The target is a DUF1566 domain-containing protein from Comamonadaceae, possibly a single domain of it. The site is a patch of strands and loops that mixes aromatic and charged side chains.

Target sequence: MHITINNPVFNFHTAQPAMASALFASLLRDGEDEPSATEGPTNRPSIGEYWAGQGGIYAGDFQGDDGVPFGLIVAAEQDVGRARWAPDGERELSDWDGLENTKRIRKECPAADLAAKYERDGHSDFYLPARRELNFAGATLHSTFGKDSWYWTSTPYSESYAWAVDFGIGATDCRYRSSEYRVRPFRRFIY

Starting design, a 63-residue minibinder: SLRQAVRDYYQPEQEKKTKKKMKAKKAEPGATADDLEALENEIFKNFLKFIDEQVEAIEKALQ

A model of the two together, with the target as the first chain:
């Protein structure tokens, strides 16, 4: 349904010049203010579209075990390079909270550090996604991922392995930590 | 599942074997990241085939 407004005081065919000037000034004032770059939900794009000012492609709303949803944003590049994972050792990290995982391991995990160094659109809070985050974005943005190699997650599998995803063969499985695999940074939009 | 249980049983030994092979490959002169990935993919494929064979054998024995 469209409201026929474009000419609201369109009886201005008979309008005085002063009235036309007032109407024009009113229209200009209504269109002048730009929302701040931090206003989120009012300018959220469709899934798969670049979110202007937010550093990447909107992958949809994700929530982990705490039940608090956030907008997942994925770097526009298919990857930002390849790197190895952290040295061997047990780590108690999350299968859903890649931001926290990255903070904990970036000093010793080249893949996590590579994701955390990424900056775009004035944002520097990128991270290496956890297993469930990468699987989620892999489902909603599948065509945007490379199909020729594995992508690292920030979720450990065992002392010597970490979880990775290969979008070509459709596998989520463990990979040897010293292997160099693709890194694609994620970021969160907080509502 | 039966498959996951069988894999869990063999996984620790497989990790030790994989680590040894990957370290040896990395030590070879001229080994590239692509070479290392190709080796890990082959080891992975062969391991999954081995797991399939073990599951099939168990299923047949339970019939």
């Amino acid at each position: 349904m469209h409201i026929t407004i474009n000419n609201p005081v369109f009886n201005f065919h008979t309008a005085q010049p002063a009235m036309a000037s007032a109407l024009f000034a009113s229209l200009l004032r209504d269109g002048e203010d730009e929302p701040s770059a931090t206003e989120g939900p009012t300018n959220r794009p469709s899934i798969g579209e670049y979110w202007a000012g937010q550093g990447g492609i909107y992958a949809g709303d994700f929530q982990g075990d705490d039940g608090v949803p956030f907008g997942l944003i994925v770097a526009a590049e298919q990857d930002v390079g390849r790197a190895r994972w952290a040295p061997d050792g047990e780590r108690e990290l999350s299968d859903w909270d890649g931001l926290e995982n990255t903070k904990r391991i970036r000093k010793e995990c080249p893949a996590a550090d590579l994701a955390a160094k990424y900056e775009r659109d004035g944002h520097s809070d990128f991270y290496l996604p956890a297993r469930r985050e990468l699987n989620f974005a892999g489902a909603t943005l599948h065509s945007t991922f490379g199909k020729d190699s594995w992508y690292w997650t920030s979720t450990p599998y065992s002392e010597s392995y970490a979880w990775a995803v290969d979008f070509g063969i459709g596998a989520t499985d463990c990979r040897y930590r010293s292997s160099e695999y693709r890194v694609r940074p994620f970021r969160r939009f907080i509502y | 599942s039966l498959r996951q249980a069988v894999r869990d049983y063999y996984q620790p030994e497989q990790e030790k074997k994989t680590k040894k092979k990957m370290k040896a490959k990395k030590a070879e002169p001229g080994a590239t990241a692509d070479d290392l990935e190709a080796l890990e993919n082959e080891i992975f494929k062969n391991f999954l085939k081995f797991i399939d064979e073990q599951v099939e054998a168990i299923e047949k024995a339970l019939q």

The binder meets the site with helices 1 and 2. All structures and binding effects here are computed, not measured, and may be mistaken. Each trial alters the parent sequence, meaning the best binder so far.

Q: E15, in helix 1, hydrogen-bonds to target S158 and rests against target Y161. How does E15→Y stack up against the parent sequence in predicted binding?

A: Far behind it. No reliable complex emerges, so the new contacts are unknown. Tyrosine may be too bulky here, or a poor stand-in for the carboxylate.

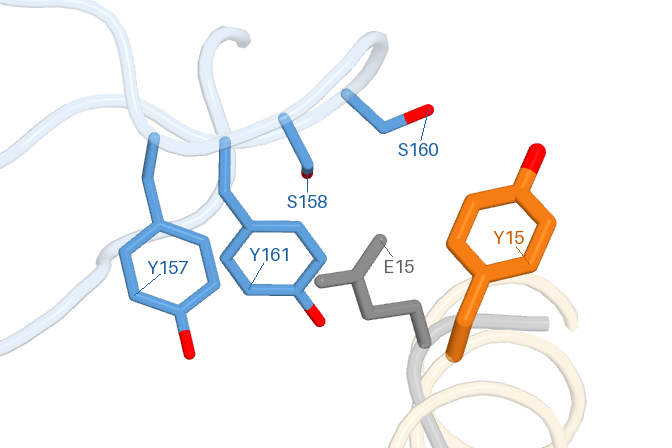
E15→Y overlaid on the parent's pose near target Y157, S158 and Y161, with the old side chain gray, the new one orange and target residues blue. The close-ups each come from a single predicted structure, whose polar contacts are dashed; the description keeps to bonds found in a majority of the models.

Q: K23, in helix 1, grazes target Y176. E37, in helix 2, forms a salt bridge with target R82, hydrogen-bonds to S149 and leans on S149 and Y181. Is K23→M with E37→Y deleterious or advantageous?

A: Strongly deleterious to predicted binding. The variant cannot be placed with confidence. Losing the charge that pairs with R82 is a plausible cause, but neither substitution is tested alone.

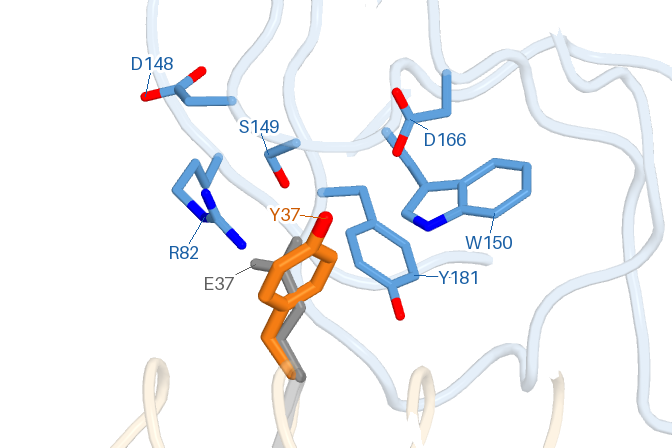
E37→Y overlaid on the parent's pose near target R82, S149 and Y181.

Q: N41, in helix 2, hydrogen-bonds to target W150 and R175. Would N41→W bind more tightly or more loosely?

A: Much more loosely, by prediction, and with no dependable pose. A large indole probably cannot reproduce the bonds of the small amide.

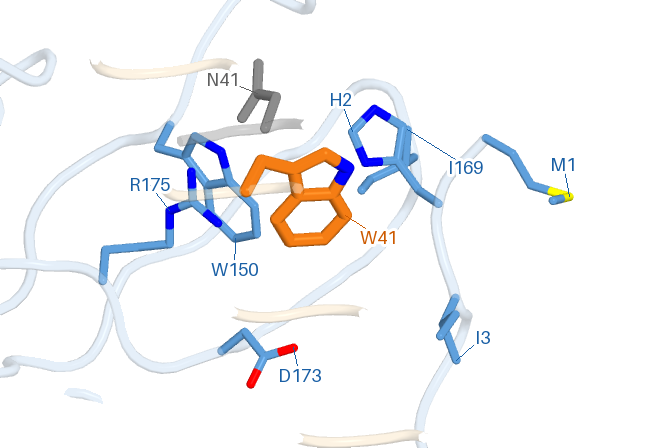
N41→W with target W150, I169, D173 and R175.

Q: K26, in helix 1, has no lasting contact with the target, and A33, in helix 2, just brushes target E180. How does K26→E with A33→V compare with the parent sequence?

A: It comes out ahead in predicted binding, and both substitutions carry forward. E26 lightly touches target Y176 and S178, while V33 sits against E180. Either the carboxylate near those hydroxyls or the added nonpolar surface could help; this trial cannot separate them.

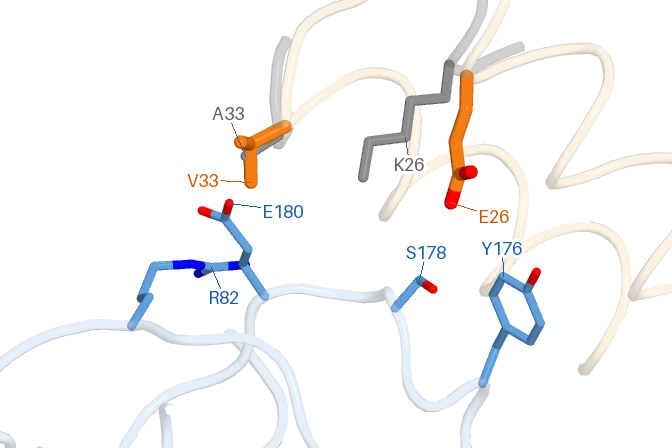
K26→E and A33→V with target Y176, S178 and E180.

Q: P12, in helix 1, makes no steady contact with the target. Does P12→D help or harm binding?

A: It is predicted to do great harm, leaving no trustworthy pose. Contacts do not explain this. Proline may shape helix 1 in a way that positions its neighbours.

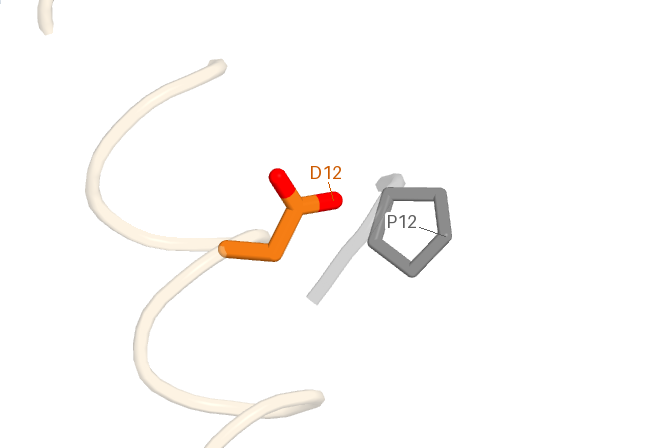
P12→D overlaid on the parent's pose, with no target residue close enough to draw.

Q: E40, in helix 2, lies against target R175 and Y176, forms a salt bridge with R175, and hydrogen-bonds to the Y176 backbone, S179 and Y181. Would E40→L tighten or loosen binding?

A: Loosen it greatly, in the prediction, and the placement becomes uncertain. Leucine offers nonpolar surface but no charge or hydrogen bonding, probably leaving these polar target groups without a partner.

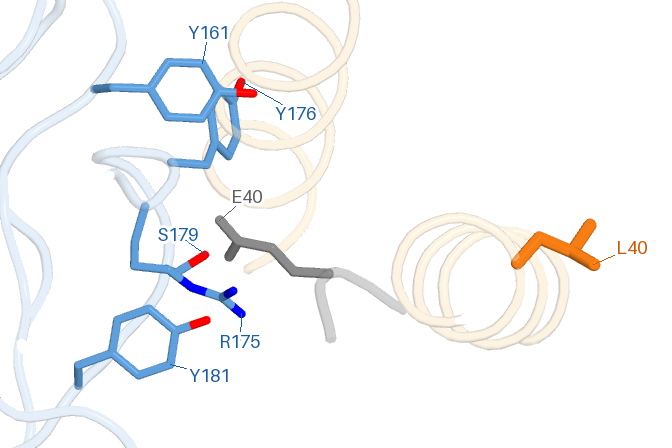
E40→L overlaid on the parent's pose near target R175, Y176, S179 and Y181.

Q: With E40 still paired with target R175 in the parent sequence, how does E40→K stack up?

A: Far behind in predicted binding, with no convincing complex. Lysine would put a positive charge beside arginine, and it cannot accept hydrogen bonds. Since uncharged leucine also fares badly, the missing carboxylate may matter more than repulsion.

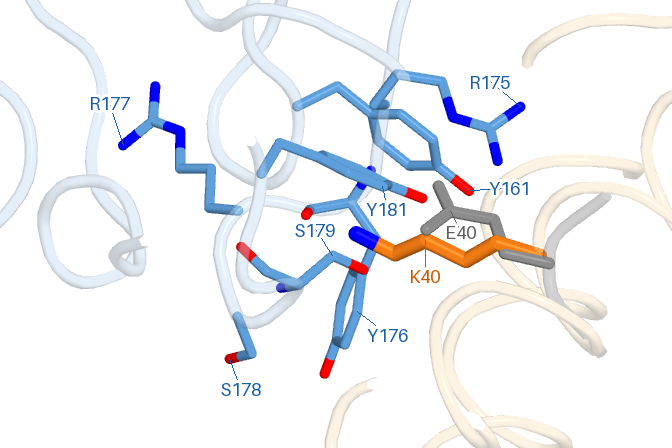
E40→K overlaid on the parent's pose near target R175, Y176, S179 and Y181.

Q: K19, in helix 1, forms a salt bridge with target D88 and rests on target Y176. Is K19→Y deleterious or advantageous?

A: Advantageous for predicted binding, so it joins the parent sequence. Y19 hydrogen-bonds to D88, lies against target S160 and Y176, and makes a backbone hydrogen bond with Y161. Binder E15 shifts too, giving up its bond to target S158 while gaining packing and a hydrogen bond with Y157, plus a backbone hydrogen bond with Y161. Tyrosine seems to suit the spot because its ring adds packing while its hydroxyl still engages D88.

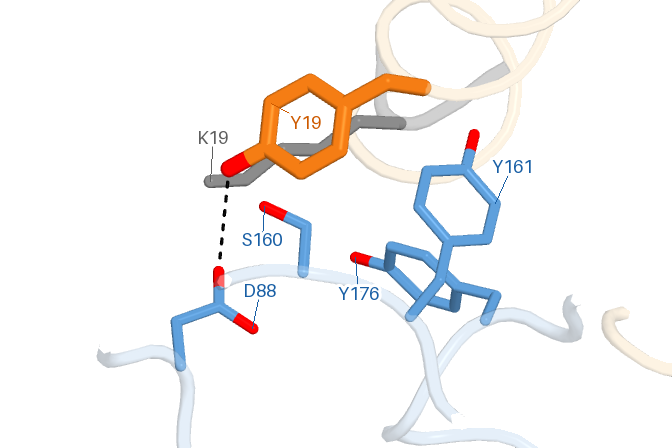
K19→Y with target D88, S160, Y161 and Y176.

Q: K23 now rests against target Y176. Would K23→W bind more tightly or more loosely?

A: Much more loosely, as modelled, with no settled pose. Tryptophan may be too large and rigid for a place that lysine's slender chain fits. Losing the positive charge could also matter.

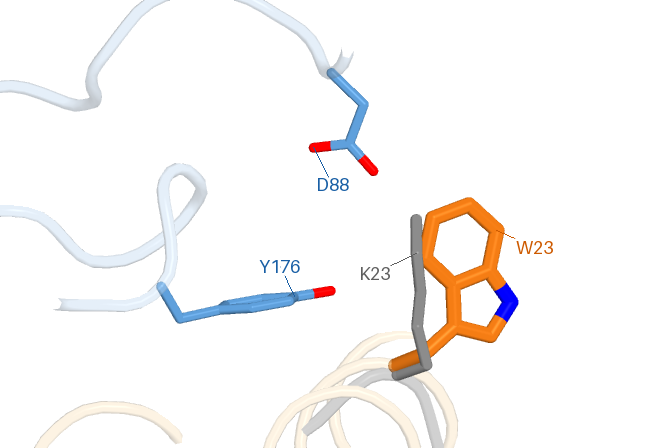
K23→W overlaid on the parent's pose near target D88 and Y176.

Q: Y19 hydrogen-bonds to target D88, packs against S160 and Y176, and has a backbone hydrogen bond with Y161. Where does Y19→F stand against the parent sequence?

A: Far behind it in computed binding. F19 keeps the packing and the backbone bond but loses the bond to D88. The side chains differ only by a hydroxyl, which points to that group as important. Both lysine and tyrosine give D88 a polar partner, and phenylalanine cannot.

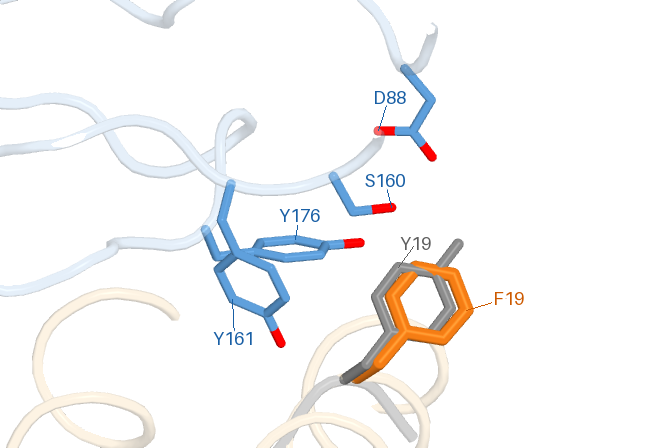
Y19→F with target D88, S160, Y161 and Y176.

Q: I43, in helix 2, has no lasting contact with the target. Does I43→L harm or help binding?

A: It helps predicted binding and is kept. L43 also stays clear of the target, so contacts offer no explanation. Leucine favors helices more than β-branched isoleucine does, and may steady the helix that carries E40, N41 and F44.

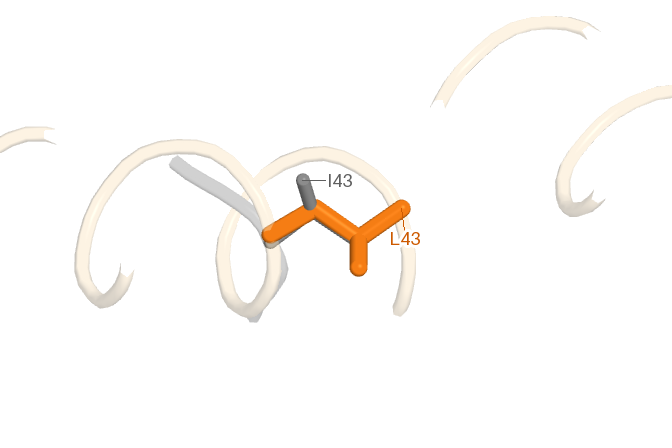
I43→L, with no target residue close enough to draw.

Q: V33 sits against target E180. Would V33→A, which restores the starting residue, tighten or loosen binding?

A: Tighten it, by prediction, and alanine carries forward. A33 still packs against E180, so valine's extra bulk seems unnecessary, and alanine is the better helix former. This suggests that K26→E drove the earlier joint gain, although the parent sequence has changed since then.

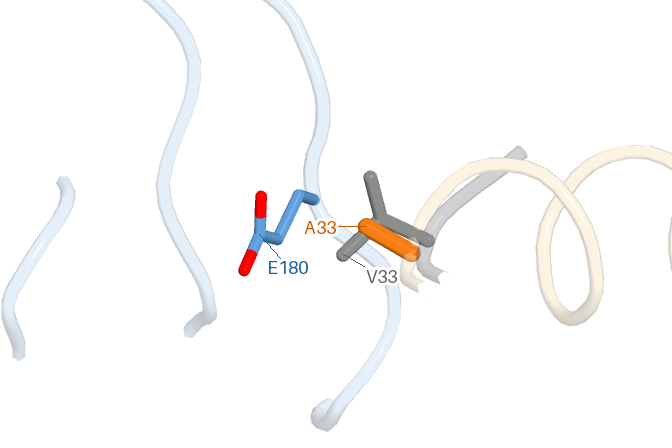
V33→A with target E180.

Q: E15 now lies against target Y157 and Y161, with a hydrogen bond to the first and a backbone hydrogen bond with the second. A33 rests on target E180. How does E15→W with A33→H stack up?

A: Far behind the parent sequence in predicted binding, with no credible pose. Both substitutions add bulk, and either could be responsible. The result does echo that of tyrosine at position 15.

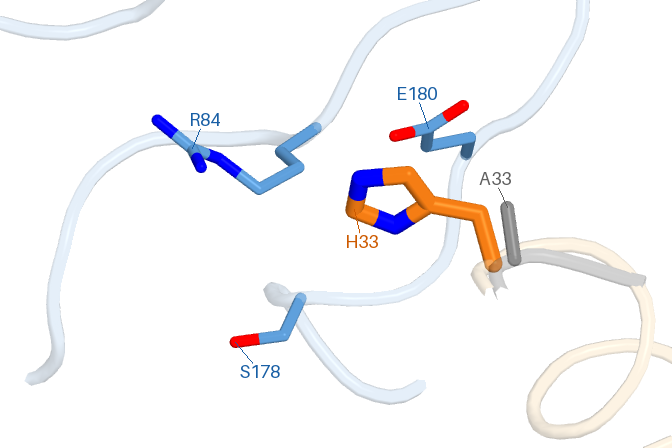
A33→H overlaid on the parent's pose near target R84, S178 and E180.

Q: E40 retains its salt bridge with target R175 and its hydrogen bonds to Y176, S179 and Y181. Is E40→W deleterious or advantageous?

A: Severely deleterious to modelled binding, and no reliable arrangement is found. Nonpolar, positive and aromatic replacements all fare badly here, which suggests that this pocket depends on the carboxylate.

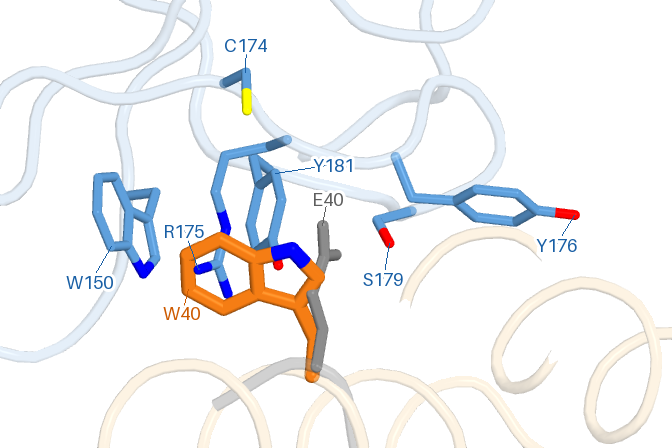
E40→W overlaid on the parent's pose near target W150, R175, Y176 and Y181.

Q: E26 by now hydrogen-bonds to target Y176 and S178 and leans on Y176. Would E26→F bind more tightly or more loosely?

A: Far more loosely, the prediction says, with the pose left in doubt. Phenylalanine cannot make those hydrogen bonds, and any ring contact with Y176 apparently does not compensate.

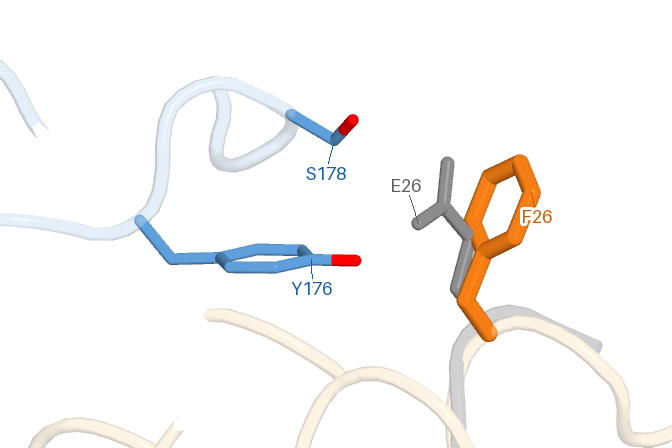
E26→F overlaid on the parent's pose near target Y176 and S178.

Q: E15 still packs against and hydrogen-bonds with target Y157 and Y161. How does E15→M compare with the parent sequence?

A: It falls far behind in predicted binding and yields no dependable complex. Methionine is flexible and close to glutamate in size, so bulk alone is an unlikely explanation at this position. Every replacement tried here lacks the carboxylate, which is probably what counts.

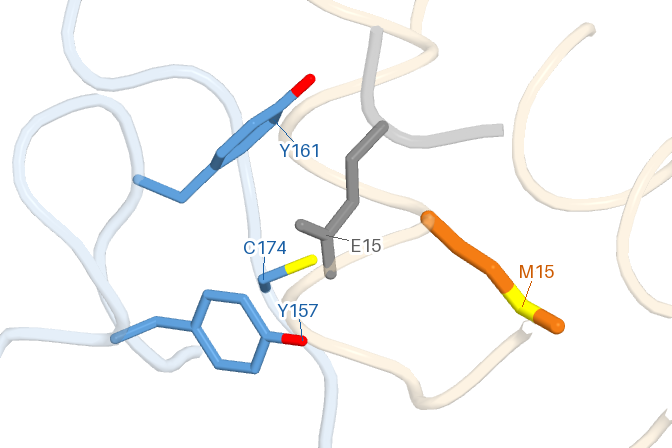
E15→M overlaid on the parent's pose near target Y157, Y161 and C174.

Q: R7, in helix 1, forms a salt bridge with target D173. Does R7→F help or harm binding?

A: It harms predicted binding greatly. F7 only skims D173, and the lost charge pairing is the likely reason.

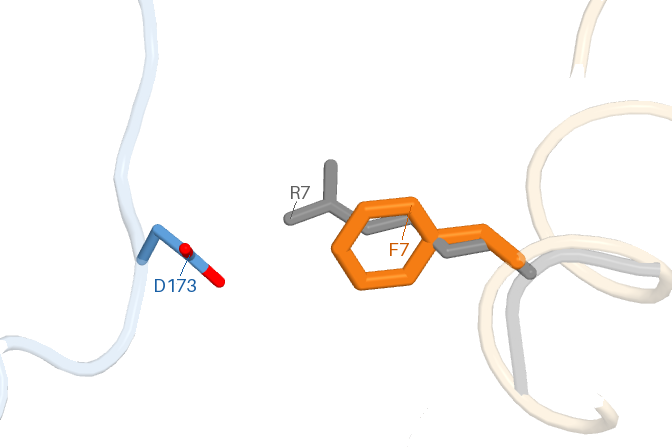
R7→F with target D173, the old binder overlaid on the new pose.

The best design overall is the one left by V33→A. It differs from the start by K19→Y, K26→E and I43→L, and is predicted to bind far better, with a confidently modelled interface.

Final design: SLRQAVRDYYQPEQEKKTYKKMKAKEAEPGATADDLEALENELFKNFLKFIDEQVEAIEKALQ

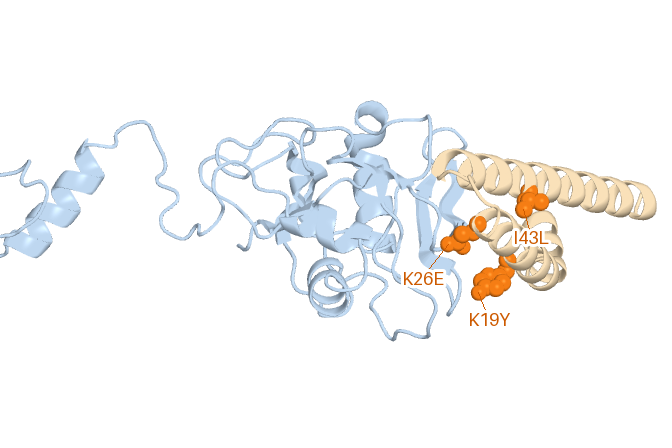
The final complex, with the target pale blue, the binder pale orange and side chains that differ from the start as orange spheres.

Against this target, the predictions favor well-matched polar groups supported by packing. On helix 2, they favor glutamate at 40, facing target R175, S179 and Y181, and asparagine at 41, facing target W150 and R175. On helix 1, they favor arginine at 7 for target D173, glutamate at 15 for Y157 and Y161, tyrosine at 19 for D88, and glutamate at 26 for Y176 and S178.

Binder E37 pairs with target R82, though it is never changed alone. Binder M22 and K23 cover target Y176, and binder F44 lies on target W150, I169 and D173; M22 and F44 are untested. Alanine is preferred to valine at binder position 33, and away from the interface the predictions favor leucine at 43 and proline at 12.

The main thing to avoid is trading a hydrogen bond or salt bridge for nonpolar bulk, even beside the target's many aromatic rings. The one added ring that improves predicted binding, binder Y19, also keeps a polar link to the target.